The target is a DUF2087 domain-containing protein from a Betaproteobacteria bacterium.

Target sequence: MNTLKRLLANGPLTGYPTRRADQNLLLRLAAGRFAARRSYTEAEVNEILRGWLATFCAPYGIDHVSMRRYLVDARLLARDTAGSTYRRAAPAQEVDADPAQVLAEIRRERAARKRQHAP

Starting nanobody, numbered sequentially along the chain: QVQLQESGGGTVQPGGSLKLSCSAAPEHFILLMNMGWFRQAPGQEREFVAGIKLNYDKTYYADSVKGRFTISRDNAMNAVYLQMNSVKAEDTAVYYCAASQYYPTSWTPETFDYWGQGTQVTVSS

A model of the two together, with the target as the first chain:
């Protein structure tokens, strides 16, 4: 079973995952929202994370400011010495997955099973 | 809201070169994850030419253009380029820049959110 499918099996996320493996997956996906070799302001990072989280999280599910801090703590984003710019800290491993598309797939699979069992 | 501006189209001789540009305002460009070029000749469907996943610097090409065309990006200019070399008559088309904010699973027109107005490339002998 796809790890991302398991994480989203109950629908949109309502909070930050509690399992370390799920946290690590989410942070790697979040890091993948930033272009290689590009610098970002804090406002730009916030806007990217806020928009991305909205595609697969319930309202008020995951705080994008907290996610930004987690990315820096995990050394997936690097903040410059002056604290004004961010960039991706290491080459991202390509994760060819989109949480919003996974949610849509889950919903389609459930709809197909209901049609097969309908009288 | 996101507006893509193409430039660089025109007339070129067979075997020649041309460079297309696609740009957006800085506040919009930073949100884009995938950008690409499609083309459409009269009476034909819009077809994929080249694409780039900006987060991985990974490029993709239609078989018909591999080895002749190169897609690249310039973060300082908030732009993506298509360098067209060794052009052929069959490259004559309107070229469209396309972009998406989210991670598409394919390089088909349906997976892109934003489109430029198109720029004509004509290869004539």

Every structure and effect on binding described here comes from computation, not experiment.

Following Asp57Glu in CDR2, the nanobody is predicted to bind much more tightly. Both acids form a salt bridge with target Arg37. Elsewhere, binder Tyr102 gains contact with target Ala100, while binder Ile30 and Asn75 lose contacts with target Arg38 and Arg37, respectively. These shifts do not readily explain so large a gain. This mutant becomes the working design.

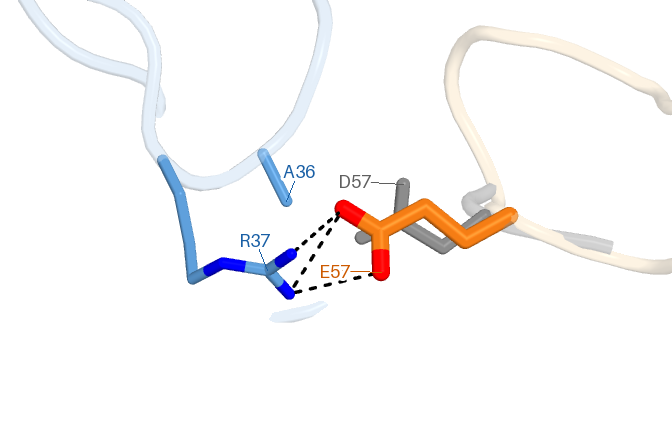
Asp57Glu beside target Ala36 and Arg37, with the old side chain in gray, the new one in orange and target residues in blue. Dashes in these pictures mark polar contacts in a single prediction; the text follows the consensus of the predictions, so the two can differ.

Together, Leu54Tyr and Tyr60Ser in CDR2 and Gln101Ser in CDR3 push predicted binding sharply downward. In the working design, Leu54 grazes target Ala35, Tyr60 grazes target Glu94, and the backbone of binder Gln101 hydrogen-bonds to target Arg33. The mutant cannot be placed reliably on the target, and no single change can be blamed.

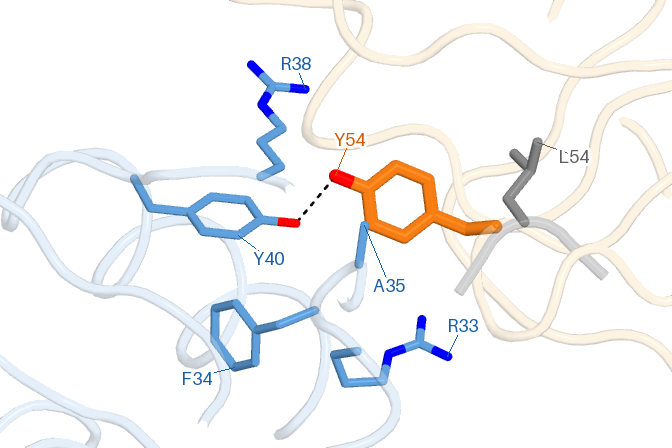
Leu54Tyr with target Arg33, Phe34, Ala35, Arg38 and Tyr40.

Compared with the working design, Ile30Val in CDR1 gives much weaker predicted binding. Isoleucine rests against target Tyr40, Glu44 and Ile48, whereas valine meets only Arg38 and Tyr40. Binder Arg73 also loses its hydrogen bond to the target Ala36 backbone. One carbon shorter, valine probably cannot span the patch.

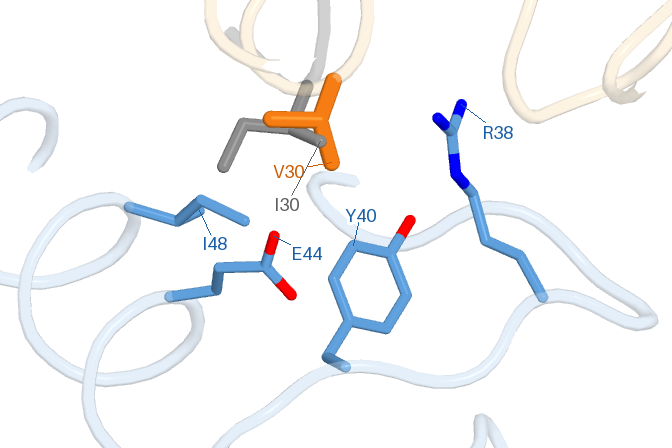
Ile30Val with target Arg38, Tyr40, Glu44 and Ile48.

The mutant combining Tyr56Val and Glu57Leu in CDR2 with Pro104Asp in CDR3 is a much weaker predicted binder than the working design. Tyr56 lay against target Glu94, Glu57 paired with target Arg37, and Pro104 had no stable contact. No dependable binding mode emerges. Leucine cannot form the salt bridge, which may contribute to the loss.

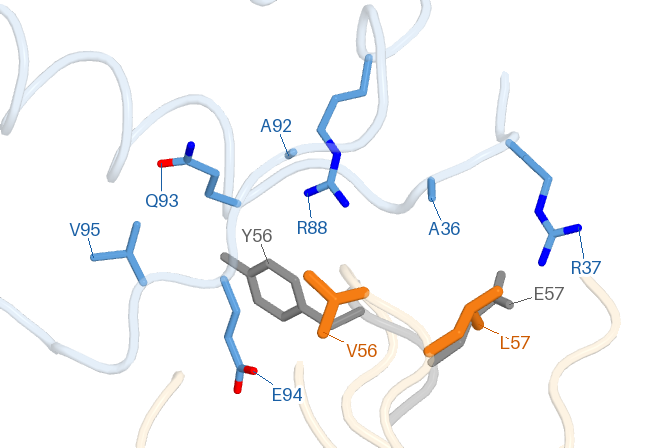
Tyr56Val and Glu57Leu near target Arg37 and Glu94.

With Ile30Trp, the nanobody is expected to bind far less tightly. Tryptophan keeps isoleucine's partners and adds target Arg38 and Glu47. However, binder Leu31 loses target Ile48, and framework residues Asn75 and Asn78 lose their contacts with target Arg38. The bulky ring appears to gain its contacts at its neighbors' expense.

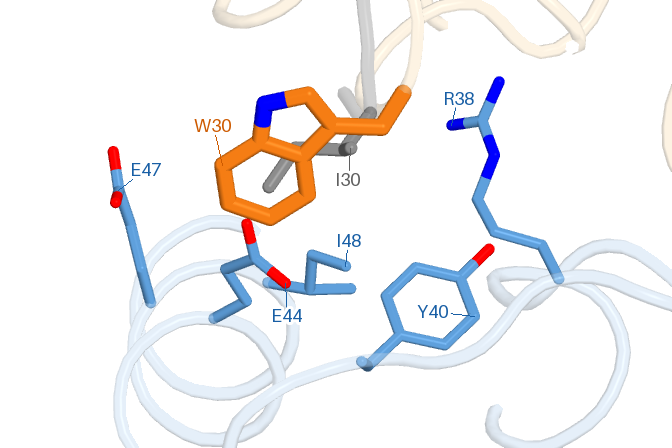
Ile30Trp with target Arg38, Tyr40, Glu44, Glu47 and Ile48.

Tyr56Leu, Glu57Asp and Pro104Ile jointly move predicted binding upward. Leu56 touches target Ala92 as well as Glu94. The restored Asp57 keeps the salt bridge to target Arg37 and adds contact with Ala36, while position 104 still has no stable partner. Binder Leu54, Asn75 and Tyr103 gain backbone-mediated hydrogen bonds to target Ala36, Arg37 and Gln101, respectively, although binder Asn55 loses contacts along target residues 33–35. CDR2 may sit better against the target loops, but the changes cannot be credited separately. All three enter the working design.

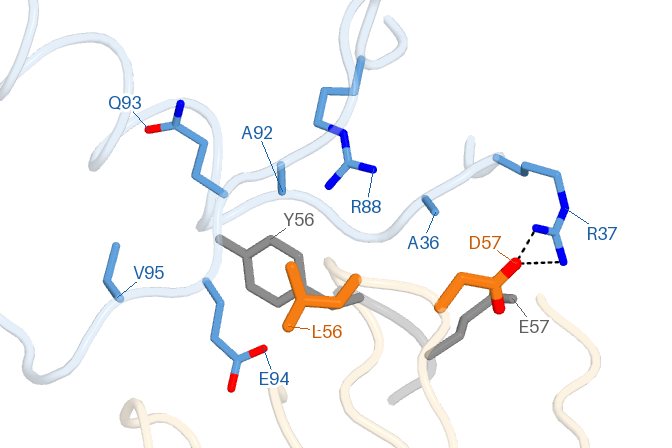
Tyr56Leu and Glu57Asp near target Ala36, Arg37, Ala92 and Glu94.

Against this new working design, Asp57Glu with Tyr60Phe and the CDR3 change Thr105Ser is computed to bind more weakly. Glu57 retains the salt bridge but loses target Ala36, and positions 60 and 105 give up light contacts with target Glu94 and Asp96. Binder Leu54 and Tyr103 each lose a hydrogen bond to the target backbone. Since Asp57Glu helped earlier, either its effect depends on its surroundings or the other changes outweigh it.

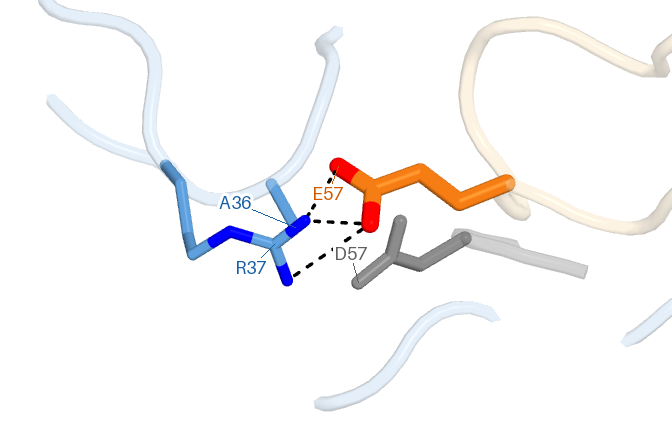
Asp57Glu beside target Ala36 and Arg37.

The Ile30His mutant is predicted to be a far weaker binder than the working design. Its position on the target is uncertain, so new contacts cannot be assigned. A flat, polar ring is probably a poor substitute for isoleucine against target Tyr40, Glu44 and Ile48.

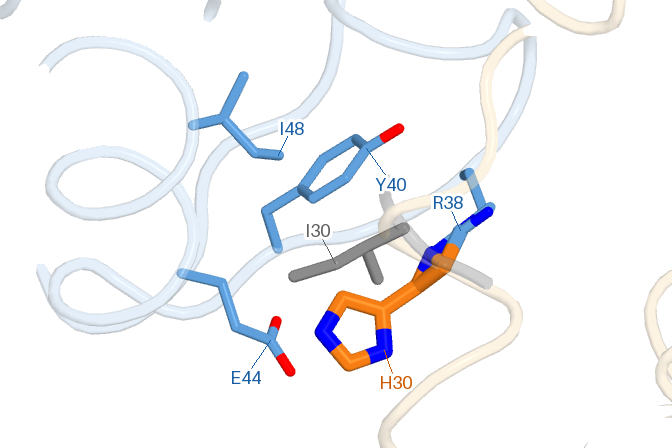
Ile30His with target Arg38, Tyr40, Glu44 and Ile48.

After Asn55Arg, Leu56Ile and Tyr103Phe, modelled binding is much less tight. In the working design, Asn55 hydrogen-bonds to target Gly32 and Arg88, Leu56 contacts target Ala92 and Glu94, and Tyr103 lies along target residues 94–97, hydrogen-bonding to the Val95 backbone. The mutant yields no reliable complex. Arginine may be too large, or repelled by target Arg88, and phenylalanine lacks the hydroxyl, but these effects are not separated.

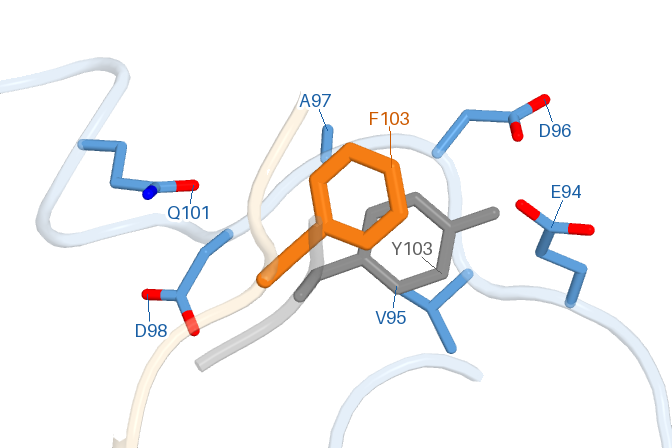
Tyr103Phe with target residues Glu94 to Asp98 and Gln101.

Phe29Asp and Leu31His in CDR1, together with Gln101Glu, drive predicted binding steeply downward. Phe29 brushed target Arg38, Leu31 rested on target Ile48, and binder Gln101 bonded through its backbone to target Arg33. Again, the complex cannot be modelled with confidence. Losing two hydrophobic side chains beside Ile30 is a plausible cause.

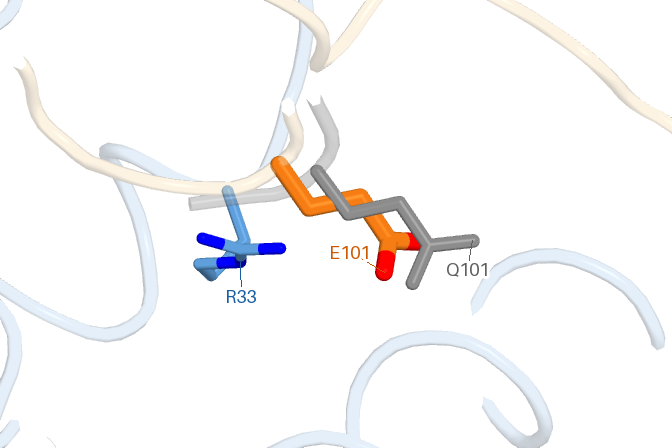
Gln101Glu near target Arg33, with the mutant laid onto the earlier design's pose.

Tyr103Arg and the working design are about equivalent in predicted binding. Arginine keeps contact with target Asp96 and Ala97 and hydrogen-bonds to the backbones of Val95 and Asp96. Its own backbone bonds to target Asp98 instead of Gln101. Elsewhere, binder Lys58 loses its salt bridge to target Glu94. A long hydrogen-bond donor apparently can stand in for tyrosine on this acidic stretch, but the working design keeps Tyr103.

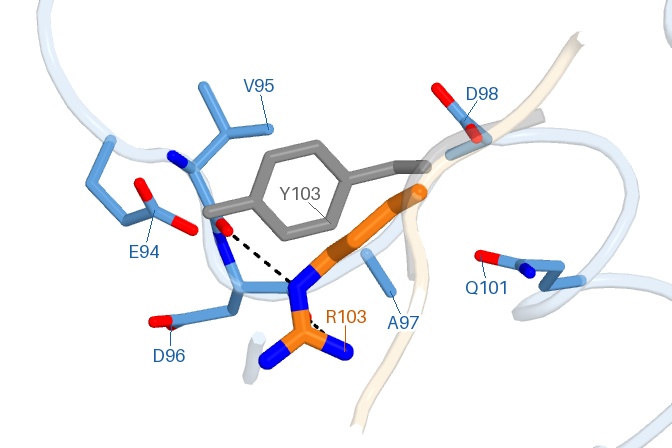
Tyr103Arg with target residues Glu94 to Asp98 and Gln101.

The mutant carrying Leu31Gln, Asn55His and Tyr103Asn is expected to be a much weaker binder than the working design. Gln31 trades contact with target Ile48 for hydrogen bonds to Arg33 and Glu47. His55 only skims the target, without asparagine's bonds to Gly32 and Arg88. Asn103 keeps the bond to target Val95 but loses tyrosine's broad packing, and binder Leu54 loses its backbone pairing with target Ala36. The new polar contacts seem not to compensate.

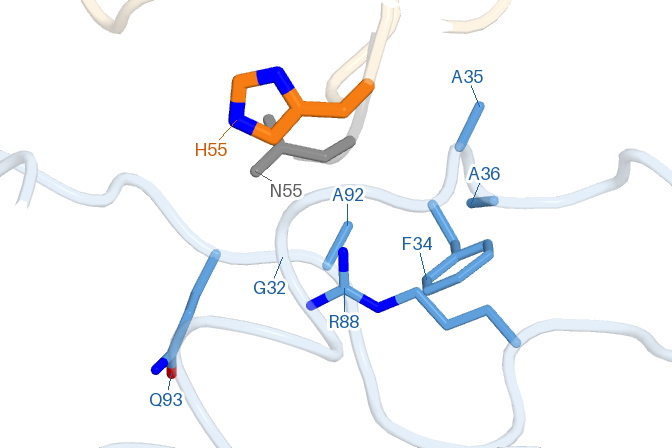
Asn55His near target Gly32, Ala36, Arg88 and Ala92.

Following Leu56Asn, Asp57Tyr and Tyr103Glu, the nanobody is predicted to bind far less tightly. No trustworthy arrangement is found. The changes remove the leucine beside target Ala92 and Glu94, remove the acid paired with target Arg37, and introduce a negative charge near target Glu94 and Asp96. Any of these could be responsible.

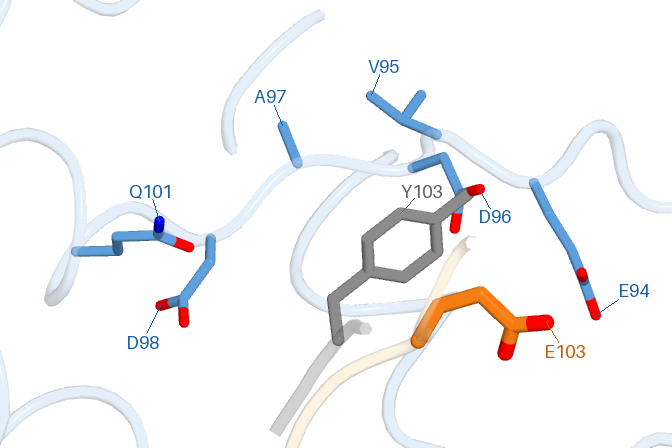
Tyr103Glu with target residues Glu94 to Asp98 and Gln101.

Met33Val in CDR1, with Tyr102Asn and Thr111Ser in CDR3, raises predicted binding. Val33 touches target Gly32 and Arg33 only lightly, where methionine pressed against Arg33. Asn102 retains contact with target Asp98, and position 111 has no stable partner before or after. Binder Tyr103 gains contacts with target Leu29 and Gly32, including a hydrogen bond to the Leu29 backbone, while losing its Val95 bond and Asp96 contact. The binder Lys58 salt bridge is also lost. Smaller neighbors may let Tyr103 settle against the target helix, although no change is tested alone. All three join the working design.

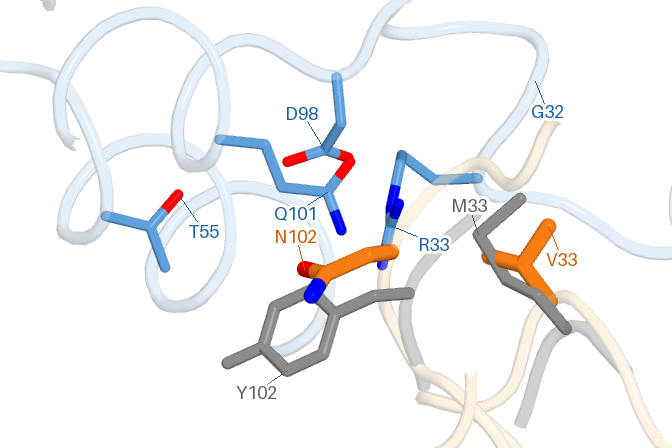
Tyr102Asn and Met33Val near target Gly32, Arg33 and Asp98.

Relative to that design, Leu56Ser gives weaker predicted binding. Leucine lies against target Ala92, Gln93 and Glu94, whereas serine only grazes Ala36. Binder Tyr103 also loses contacts with target Leu29 and Arg33. Serine is probably too small to cover the loop, and Leu56 is retained.

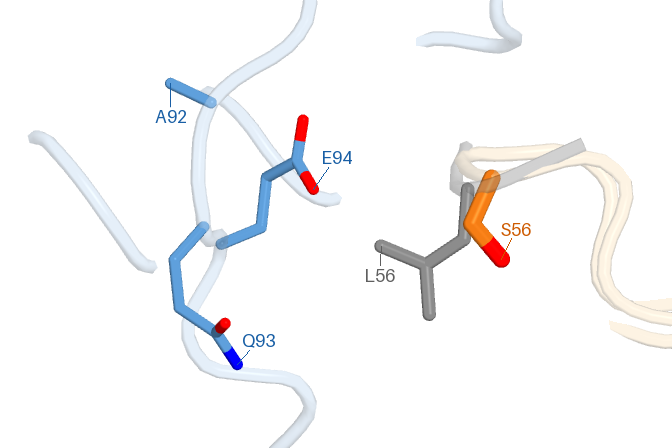
Leu56Ser with target Ala92, Gln93 and Glu94.

The best design overall differs from the start by Met33Val, Tyr56Leu, Tyr102Asn, Pro104Ile and Thr111Ser. Its interface is modelled with confidence, and its predicted binding is far stronger than that of the starting nanobody.

Final sequence: QVQLQESGGGTVQPGGSLKLSCSAAPEHFILLVNMGWFRQAPGQEREFVAGIKLNLDKTYYADSVKGRFTISRDNAMNAVYLQMNSVKAEDTAVYYCAASQNYITSWTPESFDYWGQGTQVTVSS

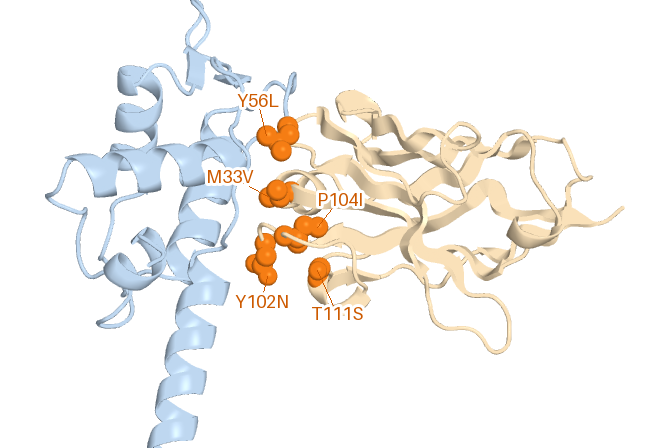
The final complex, with the target in pale blue, the binder in pale orange and side chains that differ from the start as orange spheres.

For this target, the predictions favor medium-sized aliphatic residues in CDR1: Ile30 against target Tyr40, Glu44 and Ile48, with Leu31 also on Ile48. In CDR2, they favor an acid at position 57 for target Arg37, Leu56 along target residues 92–94, and a compact Asn55 bonding to target Gly32 and Arg88. Binder Lys53 pairs with target Glu94, while binder Leu54, Arg73, Asn75 and Asn78 hydrogen-bond along target residues 36–38. In CDR3, position 103 suits a large hydrogen-bond donor, with the final tyrosine bridging target residues 29–33 and the acidic loop around Asp98.

The predictions argue most clearly against smaller or ring-bearing replacements for Ile30 and against serine at position 56. Polar residues at 31, bulky residues at 55, loss of the acid at 57, and a short or acidic side chain at 103 also look unfavorable, although that evidence comes only from combined changes.